# Fitting an antibody around a tyrosine on a bacterial protein

A tyrosine sits on a helix of the target, a DNA polymerase related protein from Saccharopolyspora erythraea, with nonpolar side chains to one side and an arginine-rich stretch to the other. The binder is an antibody Fv that spans this site. All structures and binding effects here are computational judgments of a modelled interface, and none has been measured.

Target: MRPEIVVCLGATAAQALMGSDFRISKERGVLLDFPEIAGVEPRPASLLATTHPSAVVRAPDRREAYRGLLSDLEVVAAALGS

Starting design: VH: EVQLQQSGAEIVRSGASVKLSCAASGFSIRIAMIHWVKQRPEQGLEWIGWIFDLIKATAYAPKFQGKATMTADTSSNTAYLQLSRLTSEDTAVYFCNGLFPPTPYEVEEYWGQGTTLTVSS VL: DVLMTQTPLSLPVSLGDQASISCRSSQSLLDDDGDDSAEWYLQKPGQSPKLLIYKNPPDDSGVPDRFSGSGSGTDFTLKISRVEAEDLGVYYCFQTFGAPPTFGGGTKLEIK

In silico complex, binder last:
């Protein structure tokens, strides 16, 4: 069985799982242990937070924002296909 | 060579549906963020929405909710725009465009050549 | 939706003239980081639109020096110091700050 990874798109989704103190700007693109949450069984192995795709459209530098989003998602792909 | 090649002109009756295509070459449509834009001479350019197939995400401008449906087919490397319940207001040129990183350090915006849709009564 | 109002609708020029195109947004485009520039697209005859002026242009944008974008808040201007034949076409201002993204109505730059 492959490890399950949950991808959070945007700060709101990430804070819903990791707590209101979670800072997406600091923690994005990093595989983290999935938190223990009541009623979530079986528990996923990992969580990765990244920006929401709509934020790419709004970014001051859309090309840099798109590259960042894609780079974060490549971390997930590598972890799943190893 | 990176390209977005759109399907040819369409003439379709009012009330019908149509599916316009945007075929990518030189990169995978799955990792592209594909936008669709409508152009009418009197109304200029209107953004329809985007599709990002890698994560199965879409967004639509409110004006196009219920009118437009965007999909992508990885096996044919093609994005699609379906327009339903066509009226004369749907007569336009439709463009696809997308951001694609041919290298880790280079991202460019690519546009298809546009597809002319004419809705006849 | 953020309304982007361009003036003029048509701008007839002679080659070598200076040209100025205005764009006014219905609400401020100033973001939390202090960025409030509009982007500009050019659509040459028979072609698709192409991004000309970025919010945050790369160092090697490839945009000729004769083009300059300016403005803040709600009022934005594109200037062309000396119009060349390859500059002819329709110019659109564009914003992505407000959802959905919206274009201006367009300004046709054409020969007198």
């Amino acid at each position: 069985m492959r490890p399950e990874i949950v991808v959070c798109l945007g700060a709101t989704a990430a804070q819903a799982l990791m707590g209101s103190d979670f800072r997406i700007s600091k923690e994005r693109g990093v595989l983290l242990d999935f938190p223990e949450i009541a009623g979530v069984e079986p528990r996923p192995a990992s969580l990765l937070a990244t920006t929401h795709p709509s934020a790419v459209v709004r970014a001051p530098d859309r090309r840099e924002a798109y590259r960042g989003l894609l780079s974060d998602l490549e971390v997930v792909a590598a972890a799943l296909g190893s | 060579e990176v390209q977005l090649q759109q399907s040819g002109a369409e003439i379709v009756r009012s009330g019908a549906s149509v599916k316009l295509s945007c075929a990518a070459s030189g990169f995978s449509i799955r990792i592209a963020m594909i936008h669709w834009v409508k152009q009418r001479p009197e109304q200029g350019l209107e953004w329809i929405g985007w599709i990002f197939d890698l994560i199965k995400a879409t967004a639509y401008a409110p004006k196009f909710q219920g009118k437009a449906t965007m999909t992508a087919d990885t096996s044919s490397n093609t994005a699609y725009l379906q327009l339903s319940r066509l009226t004369s207001e749907d007569t336009a040129v439709y463009f696809c465009n997308g951001l694609f990183p041919p290298t880790p350090y280079e991202v460019e915006e690519y546009w298809g050549q546009g597809t002319t849709l004419t809705v006849s009564s | 939706d953020v309304l982007m109002t361009q003036t003029p609708l048509s701008l007839p020029v002679s080659l070598g003239d200076q040209a100025s195109i205005s764009c006014r947004s219905s609400q401020s485009l100033l973001d939390d980081d202090g960025d409030d520039s509009a982007e500009w697209y050019l659509q040459k005859p028979g072609q698709s639109p192409k991004l000309l002026i970025y919010k945050n242009p790369p160092d090697d944008s490839g945009v000729p020096d004769r083009f300059s974008g300016s403005g803040s808040g709600t009022d934005f201007t594109l200037k062309i110091s000396r119009v060349e034949a390859e500059d002819l076409g329709v110019y659109y201002c564009f914003q992505t700050f407000g959802a959905p993204p919206t274009f201006g109505g367009g300004t046709k730059l054409e020969i007198k």

Numbering is sequential along each chain rather than following an antibody scheme. The heavy chain starts out against the target's Pro53, Tyr66, Leu70 and Leu73, while the light chain meets Val57, Pro60, Arg62 and Arg63. Binder residues are identified by chain, and each round is compared with the best design so far.

## Light-chain lysine 55 to alanine

What happens when a long, charged side chain becomes a methyl group? Predicted affinity stays about the same. The lysine's contact with target Pro60 disappears, as does the hydrogen bond from light-chain Tyr54 to target Arg63, so neither seems essential. The swap is not kept.

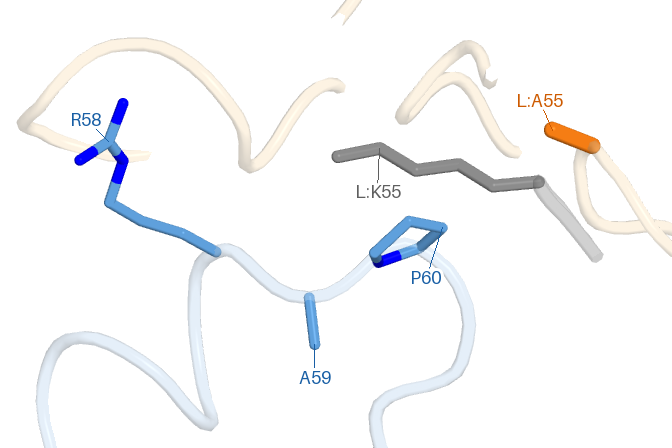
Light-chain lysine 55 to alanine near target Arg58, Ala59 and Pro60, with the old side chain gray, the new one orange and target residues blue. Only one of the repeated predictions is pictured each time, with dashes for its possible hydrogen bonds; the discussion ignores those that don't recur across predictions.

## Light-chain tyrosine 54 to phenylalanine

Does this framework ring need its hydroxyl? The design ranks about level without it. Phenylalanine still lies against target Arg63 but cannot hydrogen-bond to it, again suggesting that this bond adds little. Tyrosine stays.

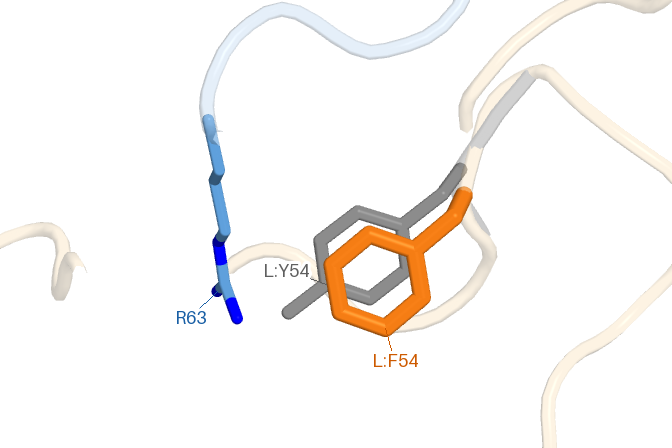
Light-chain tyrosine 54 to phenylalanine beside target Arg63.

## Heavy-chain leucine 99 to phenylalanine

How does an aromatic ring fare in CDR-H3? No real change in binding is predicted. Leucine rests on target Tyr66, whereas phenylalanine also reaches Arg62 and Arg63 and makes a backbone hydrogen bond to Tyr66. The wider contact brings no evident benefit, and leucine remains.

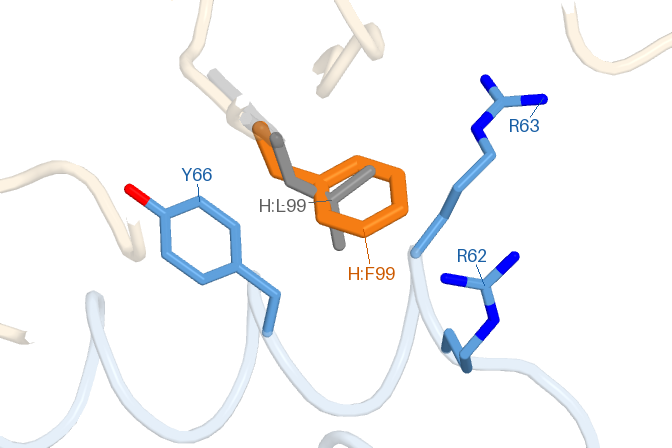
Heavy-chain leucine 99 to phenylalanine with target Arg62, Arg63 and Tyr66.

## Heavy-chain isoleucine 55 to leucine

Can moving a single branch point matter? This design is predicted to bind more tightly and becomes the best design so far. Both side chains meet target Leu9, Pro53 and Leu73, and heavy-chain Ile31 actually loses its contact with target Leu70. Leucine may fit this nonpolar patch more comfortably, but the contacts do not explain the gain.

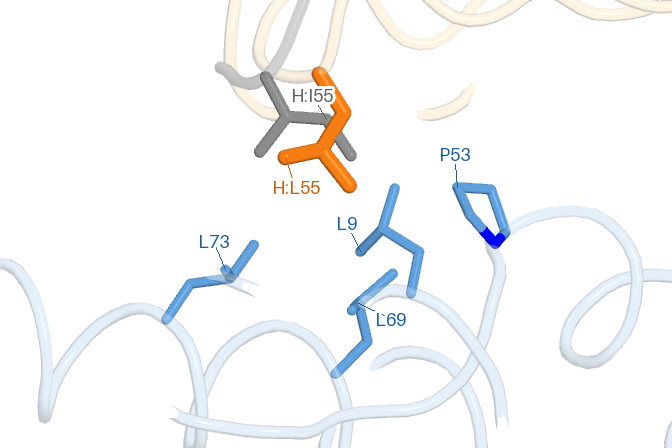
Heavy-chain isoleucine 55 to leucine among target Leu9, Pro53, Leu69 and Leu73.

## Heavy-chain tryptophan 50 to lysine, light-chain threonine 96 to glutamine

What do two long polar side chains do here? Predicted affinity falls sharply, and the complex has no reliable arrangement. The tryptophan had covered target Pro53, Ser54 and Val57, while the threonine hydrogen-bonded to the Val57 backbone. Putting a charge against a largely nonpolar surface could be costly, but either swap may be responsible. Both are dropped.

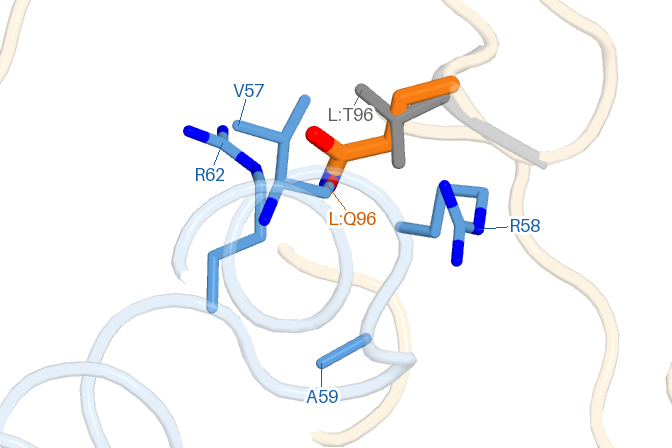
Light-chain threonine 96 to glutamine, laid onto the earlier pose, with target Val57, Arg58, Ala59 and Arg62.

## Light-chain aspartate 31 to threonine and threonine 96 to serine

And with two small hydroxyl side chains? The ranking hardly moves, so neither is adopted. Position 31 only brushes target Pro60 in either form. Serine gives up the threonine's contact with target Arg62 but preserves the hydrogen bond to the Val57 backbone, suggesting that a small hydroxyl residue is enough there.

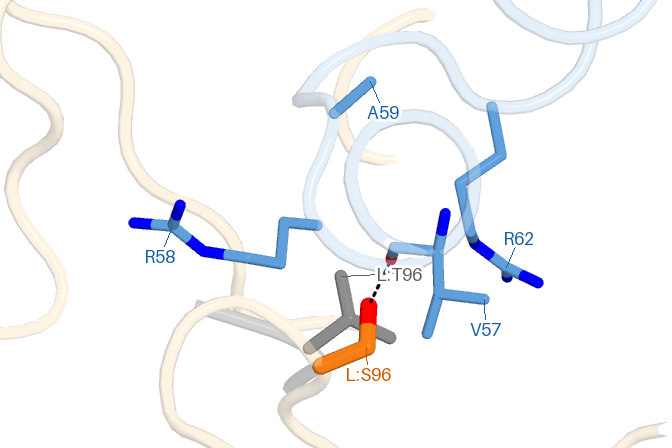
Light-chain threonine 96 to serine with target Val57, Arg58, Ala59 and Arg62.

## Light-chain tyrosine 54 to histidine and proline 58 to glutamate

How do a smaller ring and an added acid fare? Binding is predicted to be much as before. Histidine only grazes target Arg63, where tyrosine packed and hydrogen-bonded, and the glutamate finds no lasting partner. Even losing the salt bridge between heavy-chain Glu109 and target Arg62 has little apparent cost. The pair is set aside.

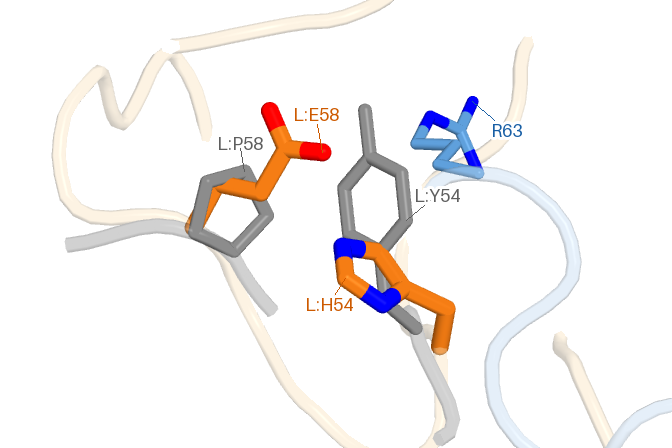
Light-chain tyrosine 54 to histidine and proline 58 to glutamate near target Arg63.

## Heavy-chain leucine 99 to methionine

Does a flexible chain differ from a branched one? Predicted affinity is essentially unchanged, and leucine stays. Methionine retains the packing and backbone hydrogen bond that leucine now makes with target Tyr66 and adds contact with Arg63, while the heavy-chain Glu109 salt bridge lapses. This position seems to accept several sizeable nonpolar residues.

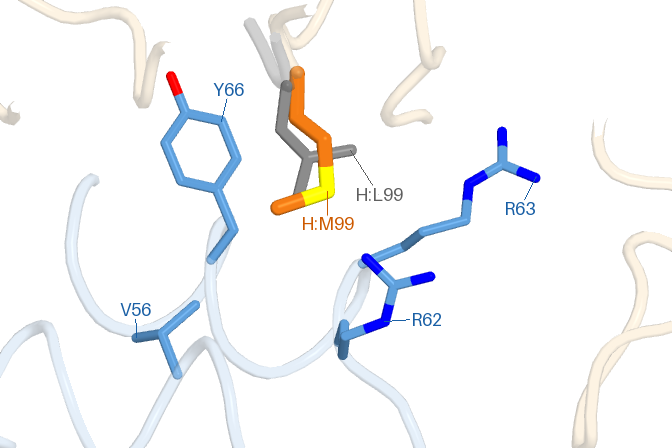
Heavy-chain leucine 99 to methionine with target Val56, Arg62, Arg63 and Tyr66.

## Light-chain asparagine 56 to aspartate and phenylalanine 94 to tyrosine

What comes of an extra charge and an extra hydroxyl? The pair is computed to be roughly neutral and is not retained. Asparagine touched target Asp61, but aspartate does not, perhaps because the two acids repel. Either ring at position 94 sits at the very edge of contact with target Arg62.

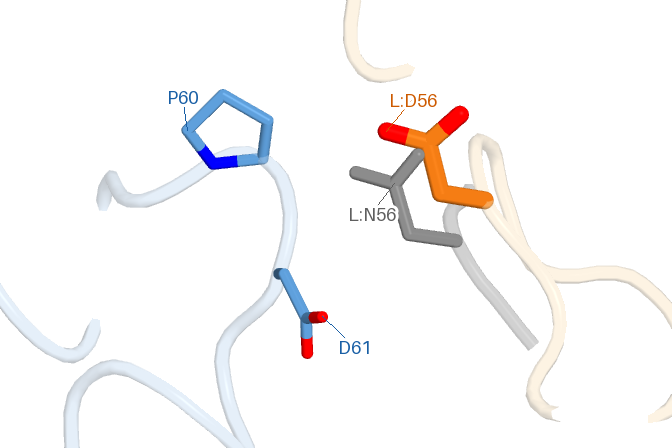
Light-chain asparagine 56 to aspartate near target Pro60 and Asp61.

## Heavy-chain proline 104 to glycine, light-chain asparagine 56 to methionine

What if one loop loosens and another gains a nonpolar side chain? This round also ranks about even. Glycine loses the proline's faint contact with target Arg67, while methionine reaches target Pro60 as well as Asp61. The heavy-chain Glu109 salt bridge and the packing of light-chain Tyr54 on target Arg63 both disappear. Neither swap goes forward.

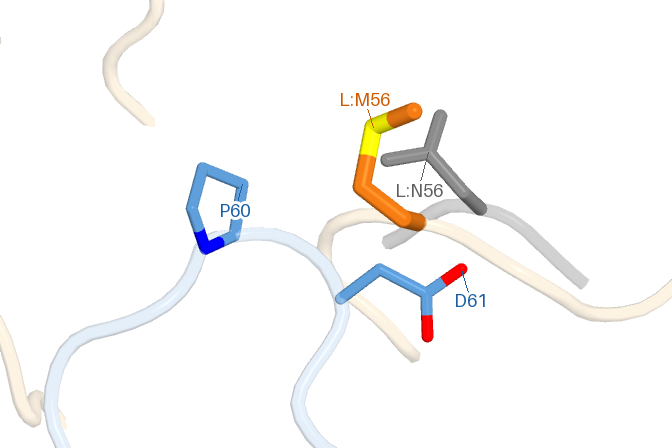
Light-chain asparagine 56 to methionine beside target Pro60 and Asp61.

## Heavy-chain leucine 99 to alanine, light-chain proline 101 to histidine

What follows from shrinking one side chain and enlarging another? The design is predicted to bind far more weakly, with no dependable pose, and is discarded. Alanine lacks the bulk that leucine, phenylalanine and methionine all set against target Tyr66, so it may leave a gap. But histidine, replacing a proline that skimmed target Val57, could also disturb CDR-L3.

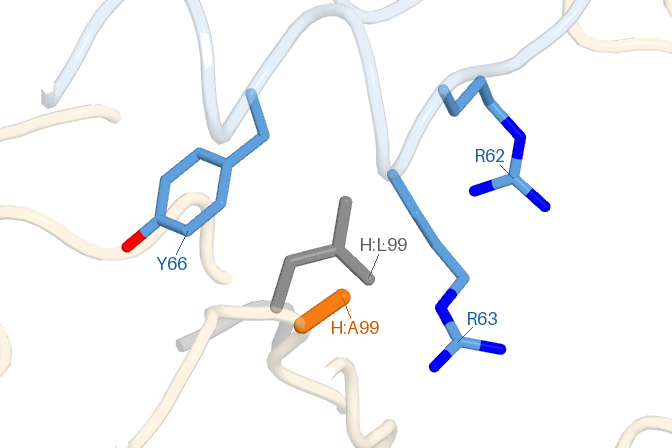
Heavy-chain leucine 99 to alanine, laid onto the earlier pose, with target Arg62, Arg63 and Tyr66.

## Heavy-chain valine 107 to glutamine, light-chain phenylalanine 94 to glutamine and threonine 96 to aspartate

How does the site respond to more polar CDR3 loops? The combination is computed to be unfavorable and is dropped. Heavy-chain Gln107 loses the valine's packing on target Arg63, Tyr66 and Arg67, and light-chain Gln94 remains marginal. Light-chain Asp96 trades the bond to target Val57 for a salt bridge with Arg62 and backbone hydrogen bonds, but lies near the like-charged Asp61.

The binder shifts, pulling heavy-chain Met33 and Phe52 off target Pro53 and heavy-chain Leu55 off target Leu73. The new polar contacts apparently cannot repay the lost packing, though no single swap can be blamed.

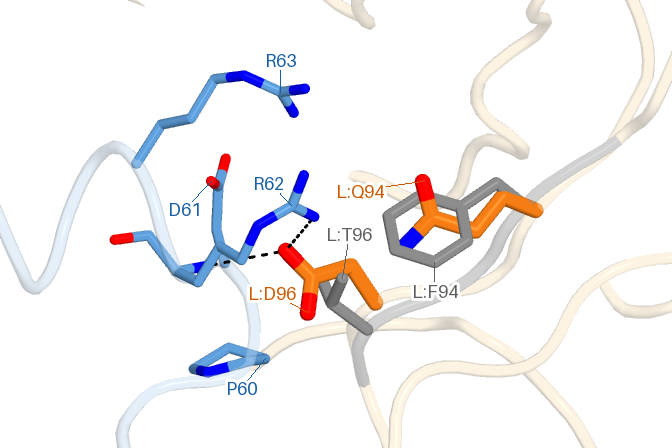
Light-chain threonine 96 to aspartate and phenylalanine 94 to glutamine, with the old binder laid onto the new pose, near target Pro60, Asp61, Arg62 and Arg63.

## Heavy-chain tryptophan 50 to methionine, leucine 55 to tyrosine and proline 104 to isoleucine

What happens when bulk is redistributed across these loops? The design ranks far lower, no trustworthy pose emerges, and all three swaps are rejected. Methionine removes the broad ring over target Pro53 and Val57, and tyrosine may crowd the leucine's place by target Leu9 and Leu73. The proline only skirted target Arg67 but could influence loop shape. These possibilities cannot be separated.

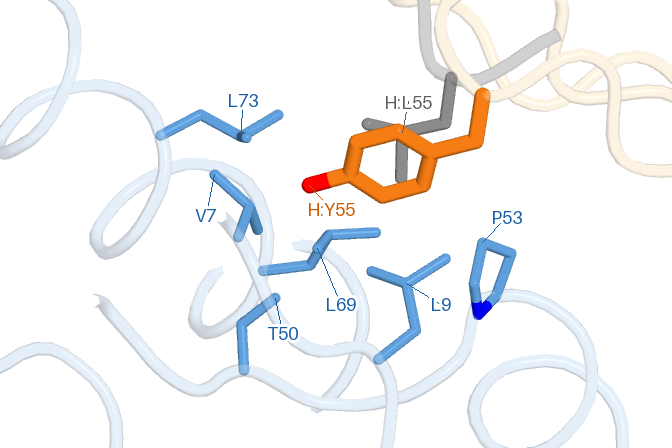
Heavy-chain leucine 55 to tyrosine among target Val7, Leu9, Thr50, Pro53, Leu69 and Leu73.

## Heavy-chain methionine 33 to phenylalanine

What does a ring do in CDR-H1? Predicted affinity holds steady, so the swap is not adopted in this round. Phenylalanine keeps the methionine's contacts with target Pro53, Val56 and Tyr66 and extends to Val57 and Leu69. The ring evidently fits, without a clear advantage.

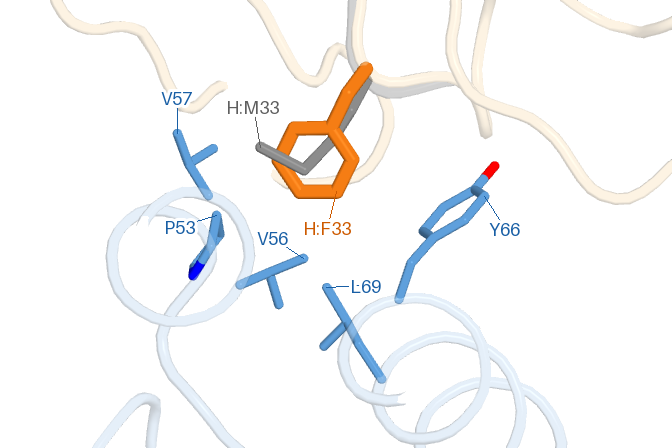
Heavy-chain methionine 33 to phenylalanine with target Pro53, Val56, Val57, Tyr66 and Leu69.

## Heavy-chain methionine 33 to phenylalanine, light-chain phenylalanine 97 to arginine

How does the same ring fare alongside a new arginine? Predicted affinity is higher, and both swaps enter the best design so far. Heavy-chain Phe33 packs as in the previous round. Light-chain Arg97 forms a backbone hydrogen bond to target Arg58, which the old phenylalanine scarcely reached, although it also brings two positive charges close. Light-chain Lys55 and Asn56 make new contacts with target Asp61, and the heavy-chain Glu109 salt bridge is lost.

Since the ring alone was neutral, the arginine appears to make the difference, though it may need the ring to do so.

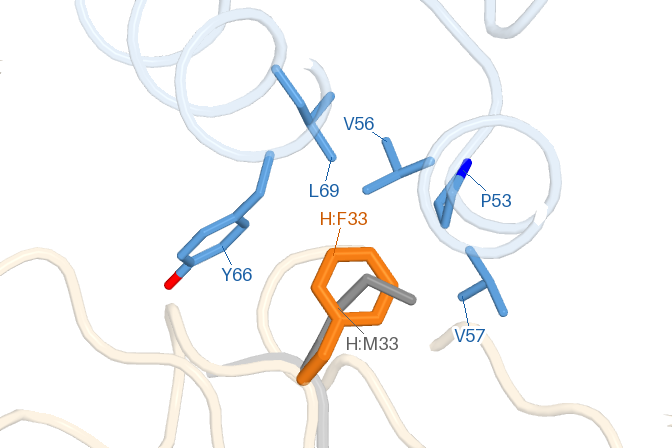
Heavy-chain methionine 33 to phenylalanine amid target Pro53, Val56, Val57, Tyr66 and Leu69.

## Heavy-chain isoleucine 31 to serine, phenylalanine 52 to isoleucine and proline 101 to leucine

What comes of changing all three heavy-chain loops at once? The result is computed to be favorable, and all three swaps are carried forward. Serine hydrogen-bonds to target Glu74, where the old isoleucine made a backbone bond to Tyr66. The new Ile52 keeps target Pro53 and Leu73 but releases Leu69. Leucine lies along target Arg67, Leu70 and Ser71, where proline touched Tyr66 and Leu70.

The binder also repositions. Heavy-chain His35 hydrogen-bonds to target Tyr66, heavy-chain Leu54 gains target Leu73 and Val76, and heavy-chain Trp50 leaves target Ser54 and Val57. A better seat along the helix is a plausible explanation, with credit belonging to the set.

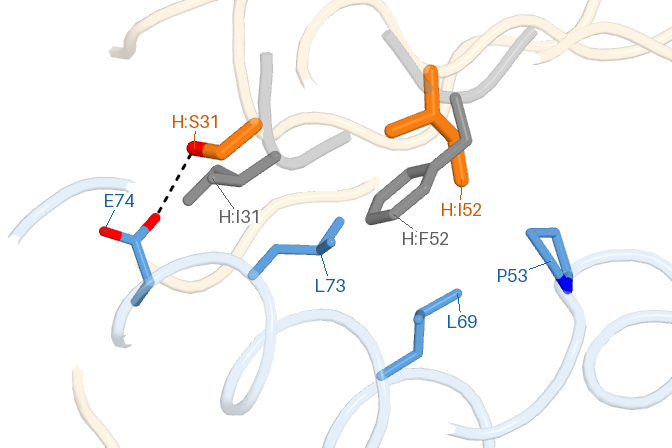
Heavy-chain phenylalanine 52 to isoleucine and isoleucine 31 to serine, with the old binder laid onto the new pose, near target Pro53, Leu69, Leu73 and Glu74.

## Heavy-chain leucine 54 to glycine and leucine 101 to alanine

What is the effect of trimming two leucines? Weaker binding is predicted, so both leucines stay. Glycine abandons target Leu73, Val76 and Ala77, and alanine reaches only Leu70. Heavy-chain Ile52 also slips off target Leu73, and light-chain Asp60 loses its salt bridge to target Arg63. Reduced coverage of the helix probably matters, but each swap's share is unknown.

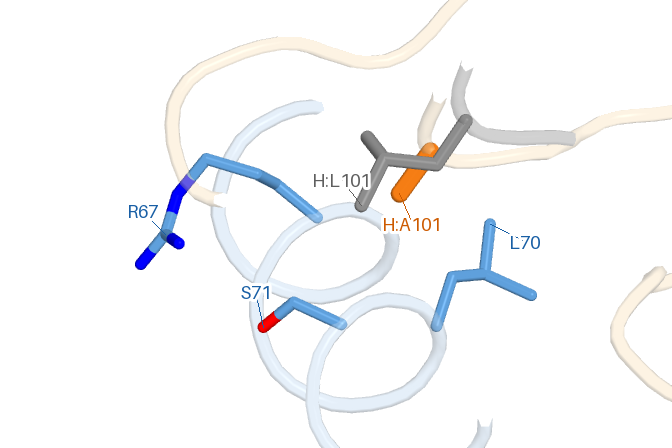
Heavy-chain leucine 101 to alanine with target Arg67, Leu70 and Ser71.

## Light-chain tyrosine 54 to tryptophan and lysine 55 to isoleucine

How do a larger ring and a branched neighbor fare? Predicted affinity drops steeply, and the pair is rejected. Tryptophan presses on target Arg63, which tyrosine now only brushed, while isoleucine loses the lysine's contact with Pro60. Heavy-chain Glu109 gains a salt bridge to target Arg63, but heavy-chain Ile52, Leu54 and Val107 lose target Leu73, Val76 and Leu70 respectively. Smaller replacements at both positions were tolerated earlier, so added bulk here may pry the heavy chain from its helix.

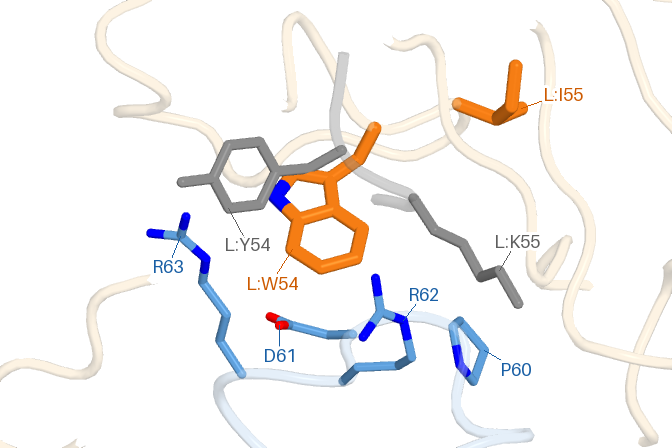
Light-chain tyrosine 54 to tryptophan and lysine 55 to isoleucine, with the old binder laid onto the new pose, near target Pro60, Asp61, Arg62 and Arg63.

## The resulting design

The overall best carries heavy-chain Ser31, Phe33, Ile52, Leu55 and Leu101 with light-chain Arg97. It is predicted to bind far more tightly than the start, with moderate confidence in the modelled interface.

Final design: VH: EVQLQQSGAEIVRSGASVKLSCAASGFSIRSAFIHWVKQRPEQGLEWIGWIIDLLKATAYAPKFQGKATMTADTSSNTAYLQLSRLTSEDTAVYFCNGLFLPTPYEVEEYWGQGTTLTVSS VL: DVLMTQTPLSLPVSLGDQASISCRSSQSLLDDDGDDSAEWYLQKPGQSPKLLIYKNPPDDSGVPDRFSGSGSGTDFTLKISRVEAEDLGVYYCFQTRGAPPTFGGGTKLEIK

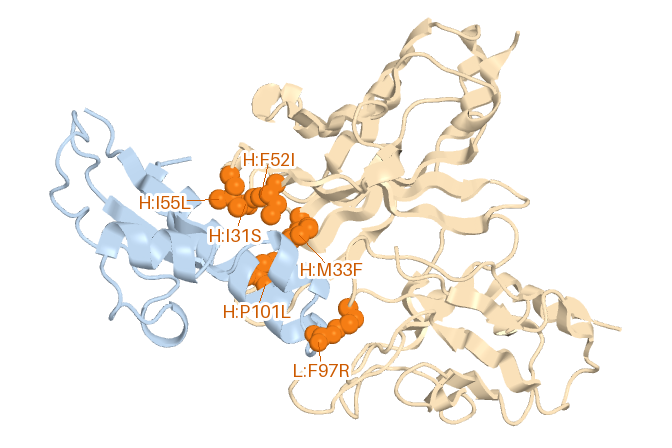
The final complex, with the target pale blue, the binder pale orange and side chains that differ from the start as orange spheres.

## What this target wants

The predictions favor nonpolar coverage of the target from Pro53 through Tyr66 to Leu70, Leu73 and Val76. On the heavy chain, that means phenylalanine or methionine at 33, tryptophan at 50, a sizeable nonpolar residue at 99, and aliphatic side chains at 52, 54, 55, 101 and 107, with leucine preferred to isoleucine at 55. Heavy-chain Ser31 and His35 supply hydrogen bonds to target Glu74 and Tyr66.

On the light chain, a small hydroxyl residue at 96 suits the target's Val57 backbone, and arginine at 97 is favored alongside heavy-chain Phe33. Heavy-chain Glu109 and light-chain Glu39 pair with target Arg62, and light-chain Asp60 with target Arg63, though the Glu109 bridge comes and goes without tracking the ranking.

The predictions discourage shrinking the heavy chain's packing residues or making them polar, trading packing for salt bridges, and adding bulk around light-chain 54 and 55. These warnings come from combined swaps, so they apply more firmly to regions than to single positions.